Side-chain swaps in a minibinder for a Flavobacteriales RNA polymerase

The starting design was an 87-residue minibinder, two helices joined by an acidic loop, modelled against RNA polymerase from a Flavobacteriales bacterium, possibly a single domain of it.

Target: MKTIAVNINPQYHKTKAQINSEHKLVEAAKKDKEKFRAIYNTYYEIVFRFIYQRTGDETTTSDIVSEVFYKALENLTKYEFRGLPFSSWLLRIAHNETIKYYRKISKARVVKLETKHLQNLTSEESDNHIDELKPLLLNALKELKIEDLQLIEMRFFEGRPFKEMAEILNKKESAVKMRVYRILAKLKCYFKKNKND

Starting design: MKKKSFKKIIKLFRSLRRKAFEIFIEFLRKLFSGDDDPDDPDDPDDPDDDDDDIDKDMEKLEDIFLDKIRKINKRYEKRMKKILKKK

Backbone model:
């Protein structure tokens, strides 16, 4: 049984040695399909946690994880290391597959985005349950577009730096930063409207 | 991964997310409570806002918040590694 590397906040300051080791692992797997197993074992838990944070459901997460690694294997020869860490490239696939899954479900059901992971934020056994902001914030998060909710997840639940978020999202860092701050402004407006009750 | 260890990992992860949610609420309380200082009707002399000043104040508050979030993520990561590390 292999040790799973558990890292909610992938190393933003990746060392030269870490980048080189990652590169060698990837190049070996391009040449020999059996060596992709080492990539799977190294990154399985990181990918699983990334997706589970967004689905809150074990079965759904396992299905999406399988698709992520299948696509990573299919597209491994297209991965170009240009300062983009392999973990960020892999999480880019994970992000895209998660979004695709929820868009399919949302379209088929005609329901607002709602994931089990948001439902799990409010346990019923809390003894200090009188916090009027908890239900307001939960409702505000449920109202966000899927893409905006992901920015909140990455930044404020996972603590990722903007550069890492930009790598995962394949966007400019400044654009990611501006979008996060616009979401915070939306949350402020939401709280002002509803707190006056 | 063993089913029992997986269930323990899931429980820890849910607990982590609840704590992150509480810290995020605290961050928002601080962020929003400071915004009412001028009862300023509409000062039309907004300088060409380079958003830098607002971003820097928000970044300072974010840095305090992110330090808290990263610390609890690291603590939970250690606990999860223990569960996965057998005998």
């Amino acid at each position: 049984m292999k040790t799973i590397a558990v890292n909610i906040n992938p190393q933003y300051h990746k060392t030269k040695a870490q980048i080189n080791s990652e590169h060698k692992l990837v190049e070996a797997a391009k040449k020999d399909k059996e060596k992709f197993r080492a990539i799977y074992n190294t990154y399985y838990e990181i990918v699983f946690r990334f997706i589970y944070q967004r689905t809150g459901d074990e079965t759904t997460t396992s299905d999406i994880v399988s698709e992520v690694f299948y696509k990573a294997l299919e597209n491994l020869t297209k991965y170009e290391f240009r300062g983009l860490p392999f973990s960020s490239w892999l999480l880019r696939i994970a992000h895209n597959e998660t979004i695709k899954y929820y868009r399919k479900i949302s379209k088929a059901r005609v329901v607002k985005l709602e994931t089990k992971h948001l439902q799990n934020l409010t346990s019923e056994e809390s003894d200090n349950h009188i916090d009027e902001l908890k239900p307001l914030l939960l409702n505000a998060l449920k109202e966000l577009k899927i893409e905006d909710l992901q920015l909140i997840e990455m930044r404020f639940f996972e603590g990722r730096p903007f550069k890492e978020m930009a790598e995962i999202l394949n966007k400019k860092e400044s654009a990611v930063k501006m979008r996060v701050y616009r979401i915070l402004a939306k949350l402020k407006c939401y709280f002002k409207k509803n707190k006056n009750d | 991964m063993k089913k029992k260890s997986f269930k323990k990992i899931i429980k820890l992860f849910r607990s982590l997310r609840r704590k992150a949610f509480e810290i995020f609420i605290e961050f928002l309380r601080k962020l929003f409570s400071g915004d009412d200082d001028p009862d300023d009707p509409d000062d039309p002399d907004d300088p060409d806002d380079d958003d830098d000043d607002i971003d820097k104040d928000m970044e300072k508050l974010e840095d305090i918040f992110l330090d808290k979030i990263r610390k609890i993520n690291k603590r939970y990561e250690k606990r999860m590694k223990k569960i996965l590390k057998k005998k």

The binder's first helix supplied most of the interface. Its early turns lay against target Phe48 and Tyr52, and its later ones followed a hydrophobic surface including Leu137, Phe156, Phe157 and Phe191. The second helix reached target Arg155 and Tyr181.

All structures and changes in binding here were computed, not measured. Each round swapped binder residues in the template, the best design up to that point.

In round 1, the L66Y variant was predicted to bind about as well as the starting design. Leu66, on the second helix, rested against target Arg155 and Gly159. Tyrosine kept both contacts and added a hydrogen bond to Arg155, perhaps one that water could supply equally well. The swap was not kept.

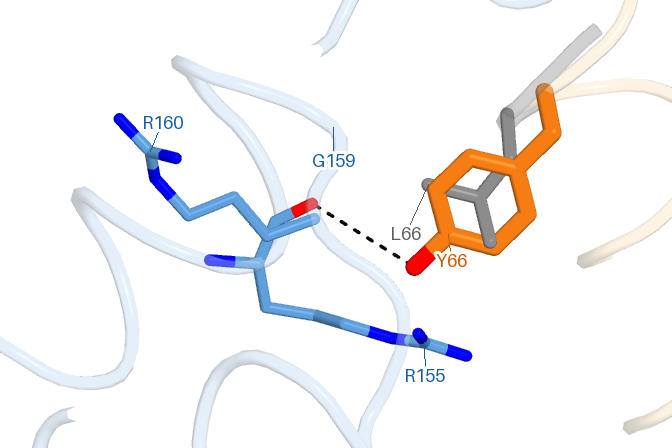
L66Y beside target Arg155 and Gly159, with the old side chain gray, the new one orange and target residues blue. Each close-up shows one of several predicted models, with close polar atoms joined by dashes; some don't hold up in repeat predictions, and the text doesn't count them.

With L28A and M58Q in round 2, the modelled complex was about as stable as before. On the first helix, alanine gave up most of Leu28's contact with target Leu137 and Phe191. On the second, glutamine only grazed target Tyr181, where Met58 had rested. Neither original side chain seemed essential, but the template retained both.

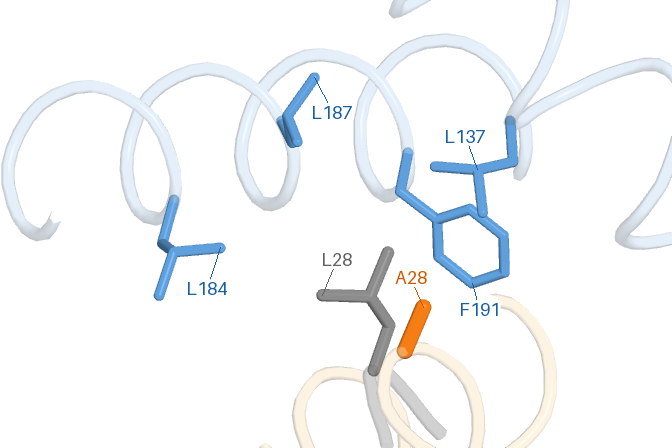
L28A near target Leu137 and Phe191.

In round 3, predicted binding with F6H and F27K worsened greatly, and the pair was dropped. On the first helix, Phe6 had lain against target Phe48 and Glu58, and Phe27 against target Phe156 and Leu184. The variant could not be placed reliably, so its contacts were unknown. Putting polar or charged groups against hydrophobic patches plausibly did the harm, though neither swap was tested alone.

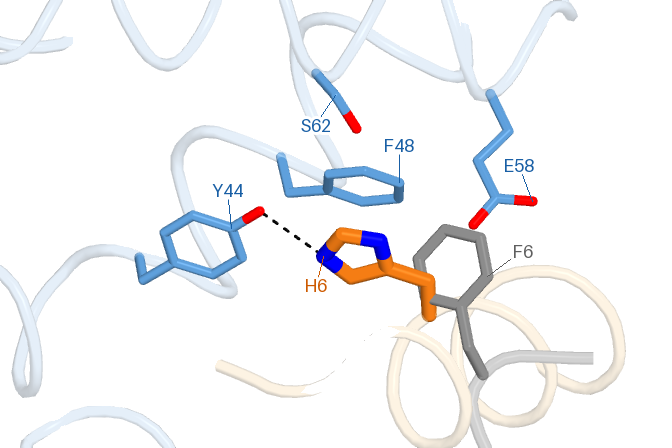
F6H near target Tyr44, Phe48 and Glu58.

The E77M variant of round 4 was expected to bind about as avidly as the template. Glu77, on the second helix, had no consistent partner, and methionine merely brushed target Glu45 and Arg49, charged residues that presumably offered it little. The template stood.

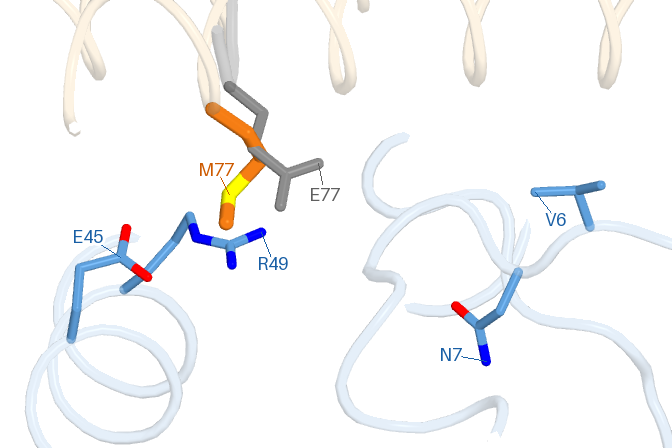
E77M near target Glu45 and Arg49.

When the binder acquired I10V and I69D in round 5, the computed complex was far less stable, and both were discarded. On the first helix, valine kept Ile10's contact with target Tyr52 and added Glu58. On the second, Ile69 had skimmed target Phe156 through Gly159, whereas aspartate grazed only Phe156. A carboxylate near aromatic rings and target Glu158 may have been costly, but the pairing left the cause unsettled.

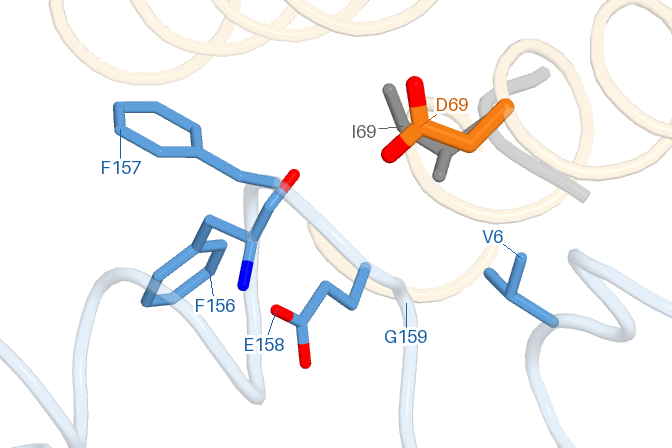
I69D beside target Phe156, Phe157 and Glu158.

Predicted binding held with K81L in round 6. Neither lysine nor leucine at this second-helix position engaged the target consistently, so the added hydrophobic surface probably had nothing to bury against. Lysine stayed.

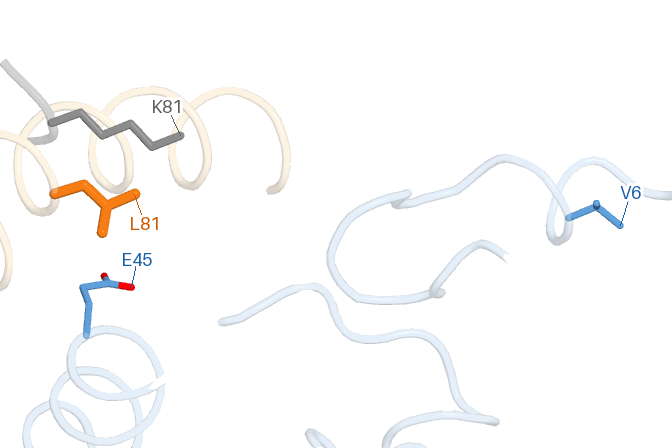
K81L with target Val6 and Glu45.

In round 7, the variant carrying F13S and L84S was predicted to bind about as well as the template. Phe13, on the first helix, had leaned on target Tyr52 and Gln53, while serine scarcely reached Arg49 and Tyr52. On the second helix, Ser84 hydrogen-bonded to target Glu45, where leucine had lacked a regular partner. A loss and a gain may have cancelled, or both may have been minor. Neither swap was kept.

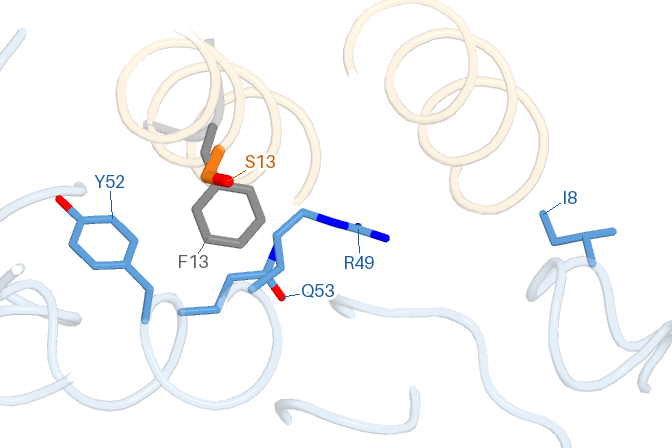
F13S near target Arg49, Tyr52 and Gln53.

With F13L in round 8, the modelled complex became more stable. Phenylalanine had met target Tyr52 and Gln53; leucine settled among Phe48, Arg49 and Tyr52, and its backbone hydrogen-bonded to Gln53. A compact, branched side chain apparently fitted this target helix better than a rigid ring while supplying bulk that serine lacked. The F13L design became the template.

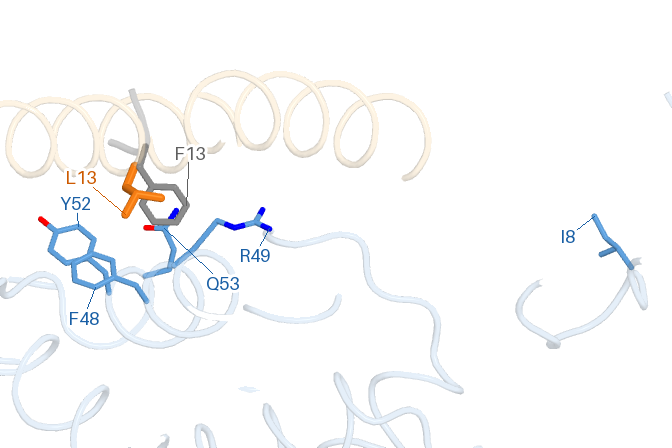
F13L among target Phe48, Arg49, Tyr52 and Gln53.

In round 9, computed binding with E59Q and F65L held level with the new template. Both sat on the second helix. Position 59 had no lasting contact before or after, and leucine preserved Phe65's contact with target Phe156, suggesting that a ring was unnecessary there. The pair was set aside.

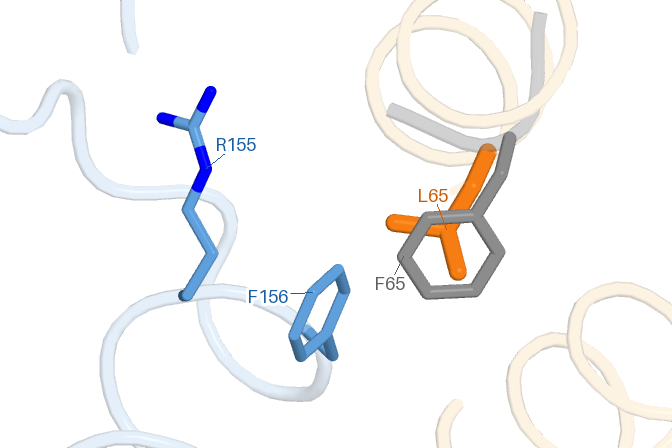
F65L beside target Arg155 and Phe156.

The E59N variant of round 10 was expected to bind much like the template and was not adopted. Glu59 had lacked a steady partner, and asparagine made only glancing contact with target Tyr181. As in the previous round, removing this charge seemed to matter little.

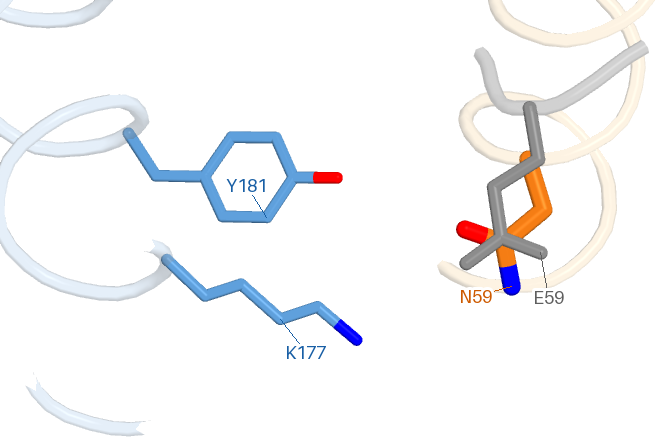
E59N near target Lys177 and Tyr181.

Given F65R in round 11, the complex was predicted to be less stable, so phenylalanine stayed. Arginine still met target Phe156 and gained a hydrogen bond to the backbone of target Arg155, but it also brought two positive charges together. Binder Glu62 lost its hold on target Tyr181, and binder Leu13 its hydrogen bond to target Gln53. Since leucine had been tolerated here, charge was a likelier cause than loss of the ring.

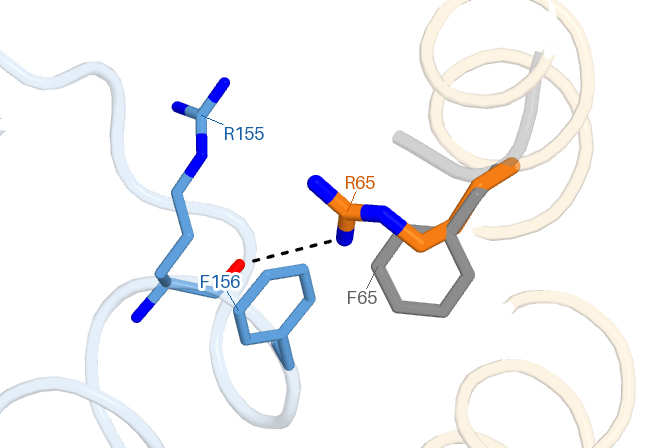
F65R beside target Arg155 and Phe156.

Modelled binding held with F21Y in round 12. Phe21, on the first helix, sat among target Leu121, Lys134, Leu137, Leu138 and Phe157. Tyrosine kept these neighbours and hydrogen-bonded to the backbone of Lys134 and Leu138, which may only have repaid the cost of stripping water from its hydroxyl. The template was unchanged.

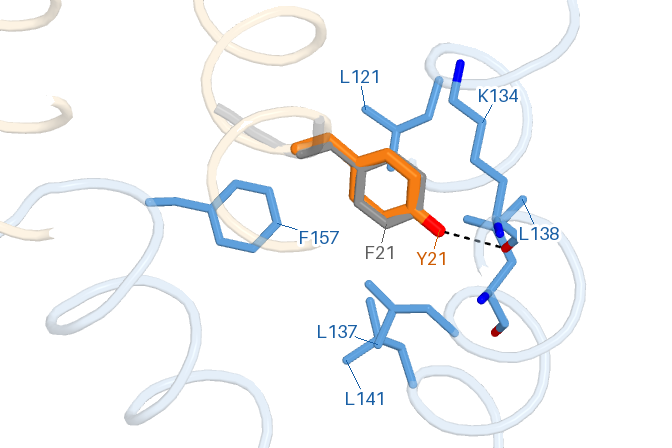
F21Y among target Leu121, Lys134, Leu137, Leu138 and Phe157.

In round 13, the L84M variant was predicted to bind about as avidly as the template. In this template Leu84 rested against target Glu45, and methionine, similarly hydrophobic, did the same. Leucine remained.

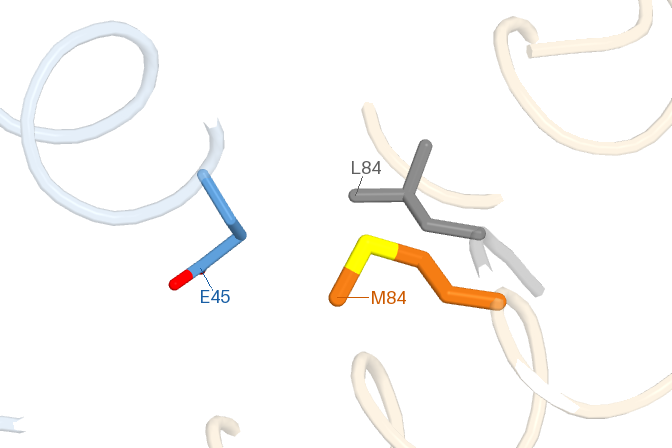
L84M beside target Glu45.

When the binder acquired R17Y and I69V in round 14, the computed complex was more stable, and both joined the template. Arg17, on the first helix, had formed a salt bridge with target Glu153, hydrogen-bonded to His117 and the Gln53 backbone, and touched Leu121 and Phe157. Tyrosine lay against all of these and hydrogen-bonded to Glu153. Ile69 had rested on target Phe157, while valine also met Phe156 and Glu158. A hydroxyl-bearing ring plausibly suited the partly polar site around position 17, and valine may have sat more snugly, but their contributions could not be separated.

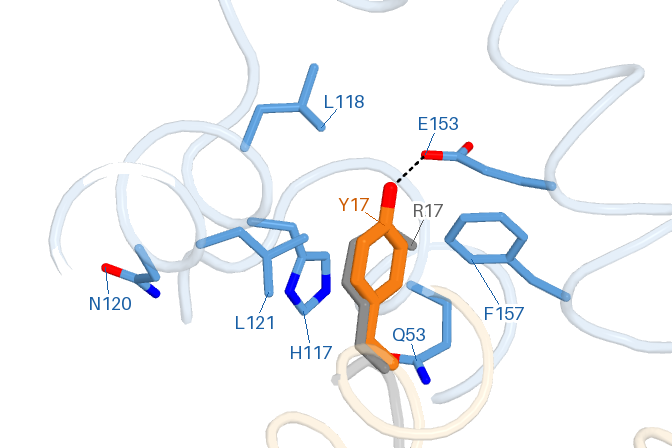
R17Y among target Gln53, His117, Leu121, Glu153 and Phe157.

In round 15, predicted binding held with I25A and M58F. On the first helix, alanine surrendered most of Ile25's contact with target Ile130, Leu133, Lys134 and Leu137. On the second, phenylalanine kept Met58's contact with target Tyr181 and added Leu184, possibly compensating. Neither swap was carried forward.

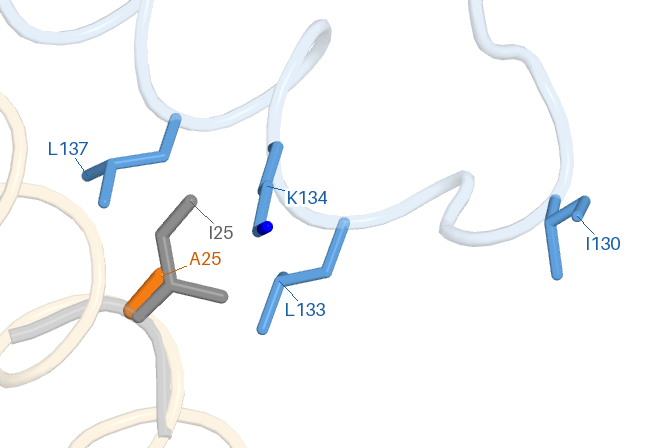
I25A near target Ile130, Leu133, Lys134 and Leu137.

The best design overall was the round 14 template, which carried F13L, R17Y and I69V and was predicted to bind better than the start.

Final design: MKKKSFKKIIKLLRSLYRKAFEIFIEFLRKLFSGDDDPDDPDDPDDPDDDDDDIDKDMEKLEDIFLDKVRKINKRYEKRMKKILKKK

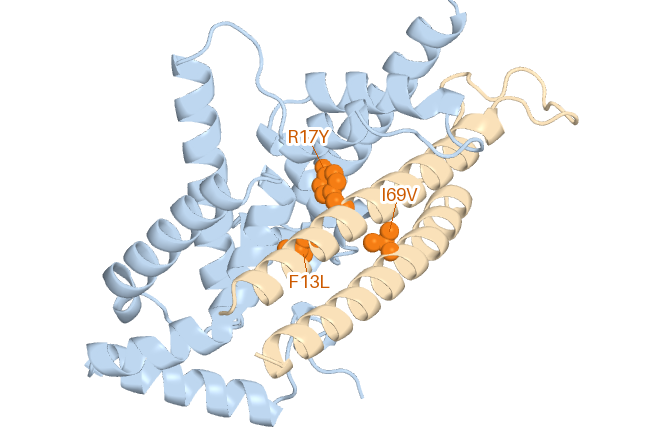
The final complex, with the target pale blue, the binder pale orange and the side chains from F13L, R17Y and I69V as orange spheres.

For this target, the predictions favored a long hydrophobic face on the binder's first helix. Phe6, Ile10 and Leu13 covered the patch around target Phe48 and Tyr52, with leucine at 13 the only gain traced to a single swap. Binder Phe21, Phe24, Ile25, Phe27, Leu28 and Phe32 lined the surface around target Leu137, Phe156 and Phe191, although 25 and 28 each tolerated alanine within a pair. Tyrosine at 17, reaching target Glu153, was favored together with valine at 69, against target Phe156 and Phe157. Binder Glu62 paired with target Arg155 and Tyr181, though it was never varied.

The predictions disfavored a positive charge at 65, beside target Arg155, and, on the evidence of paired swaps, polar or charged replacements at 6, 27 and 69. Extra hydrogen bonds at 21 and 66, and changes at the peripheral positions 59, 77, 81 and 84, brought no clear predicted benefit.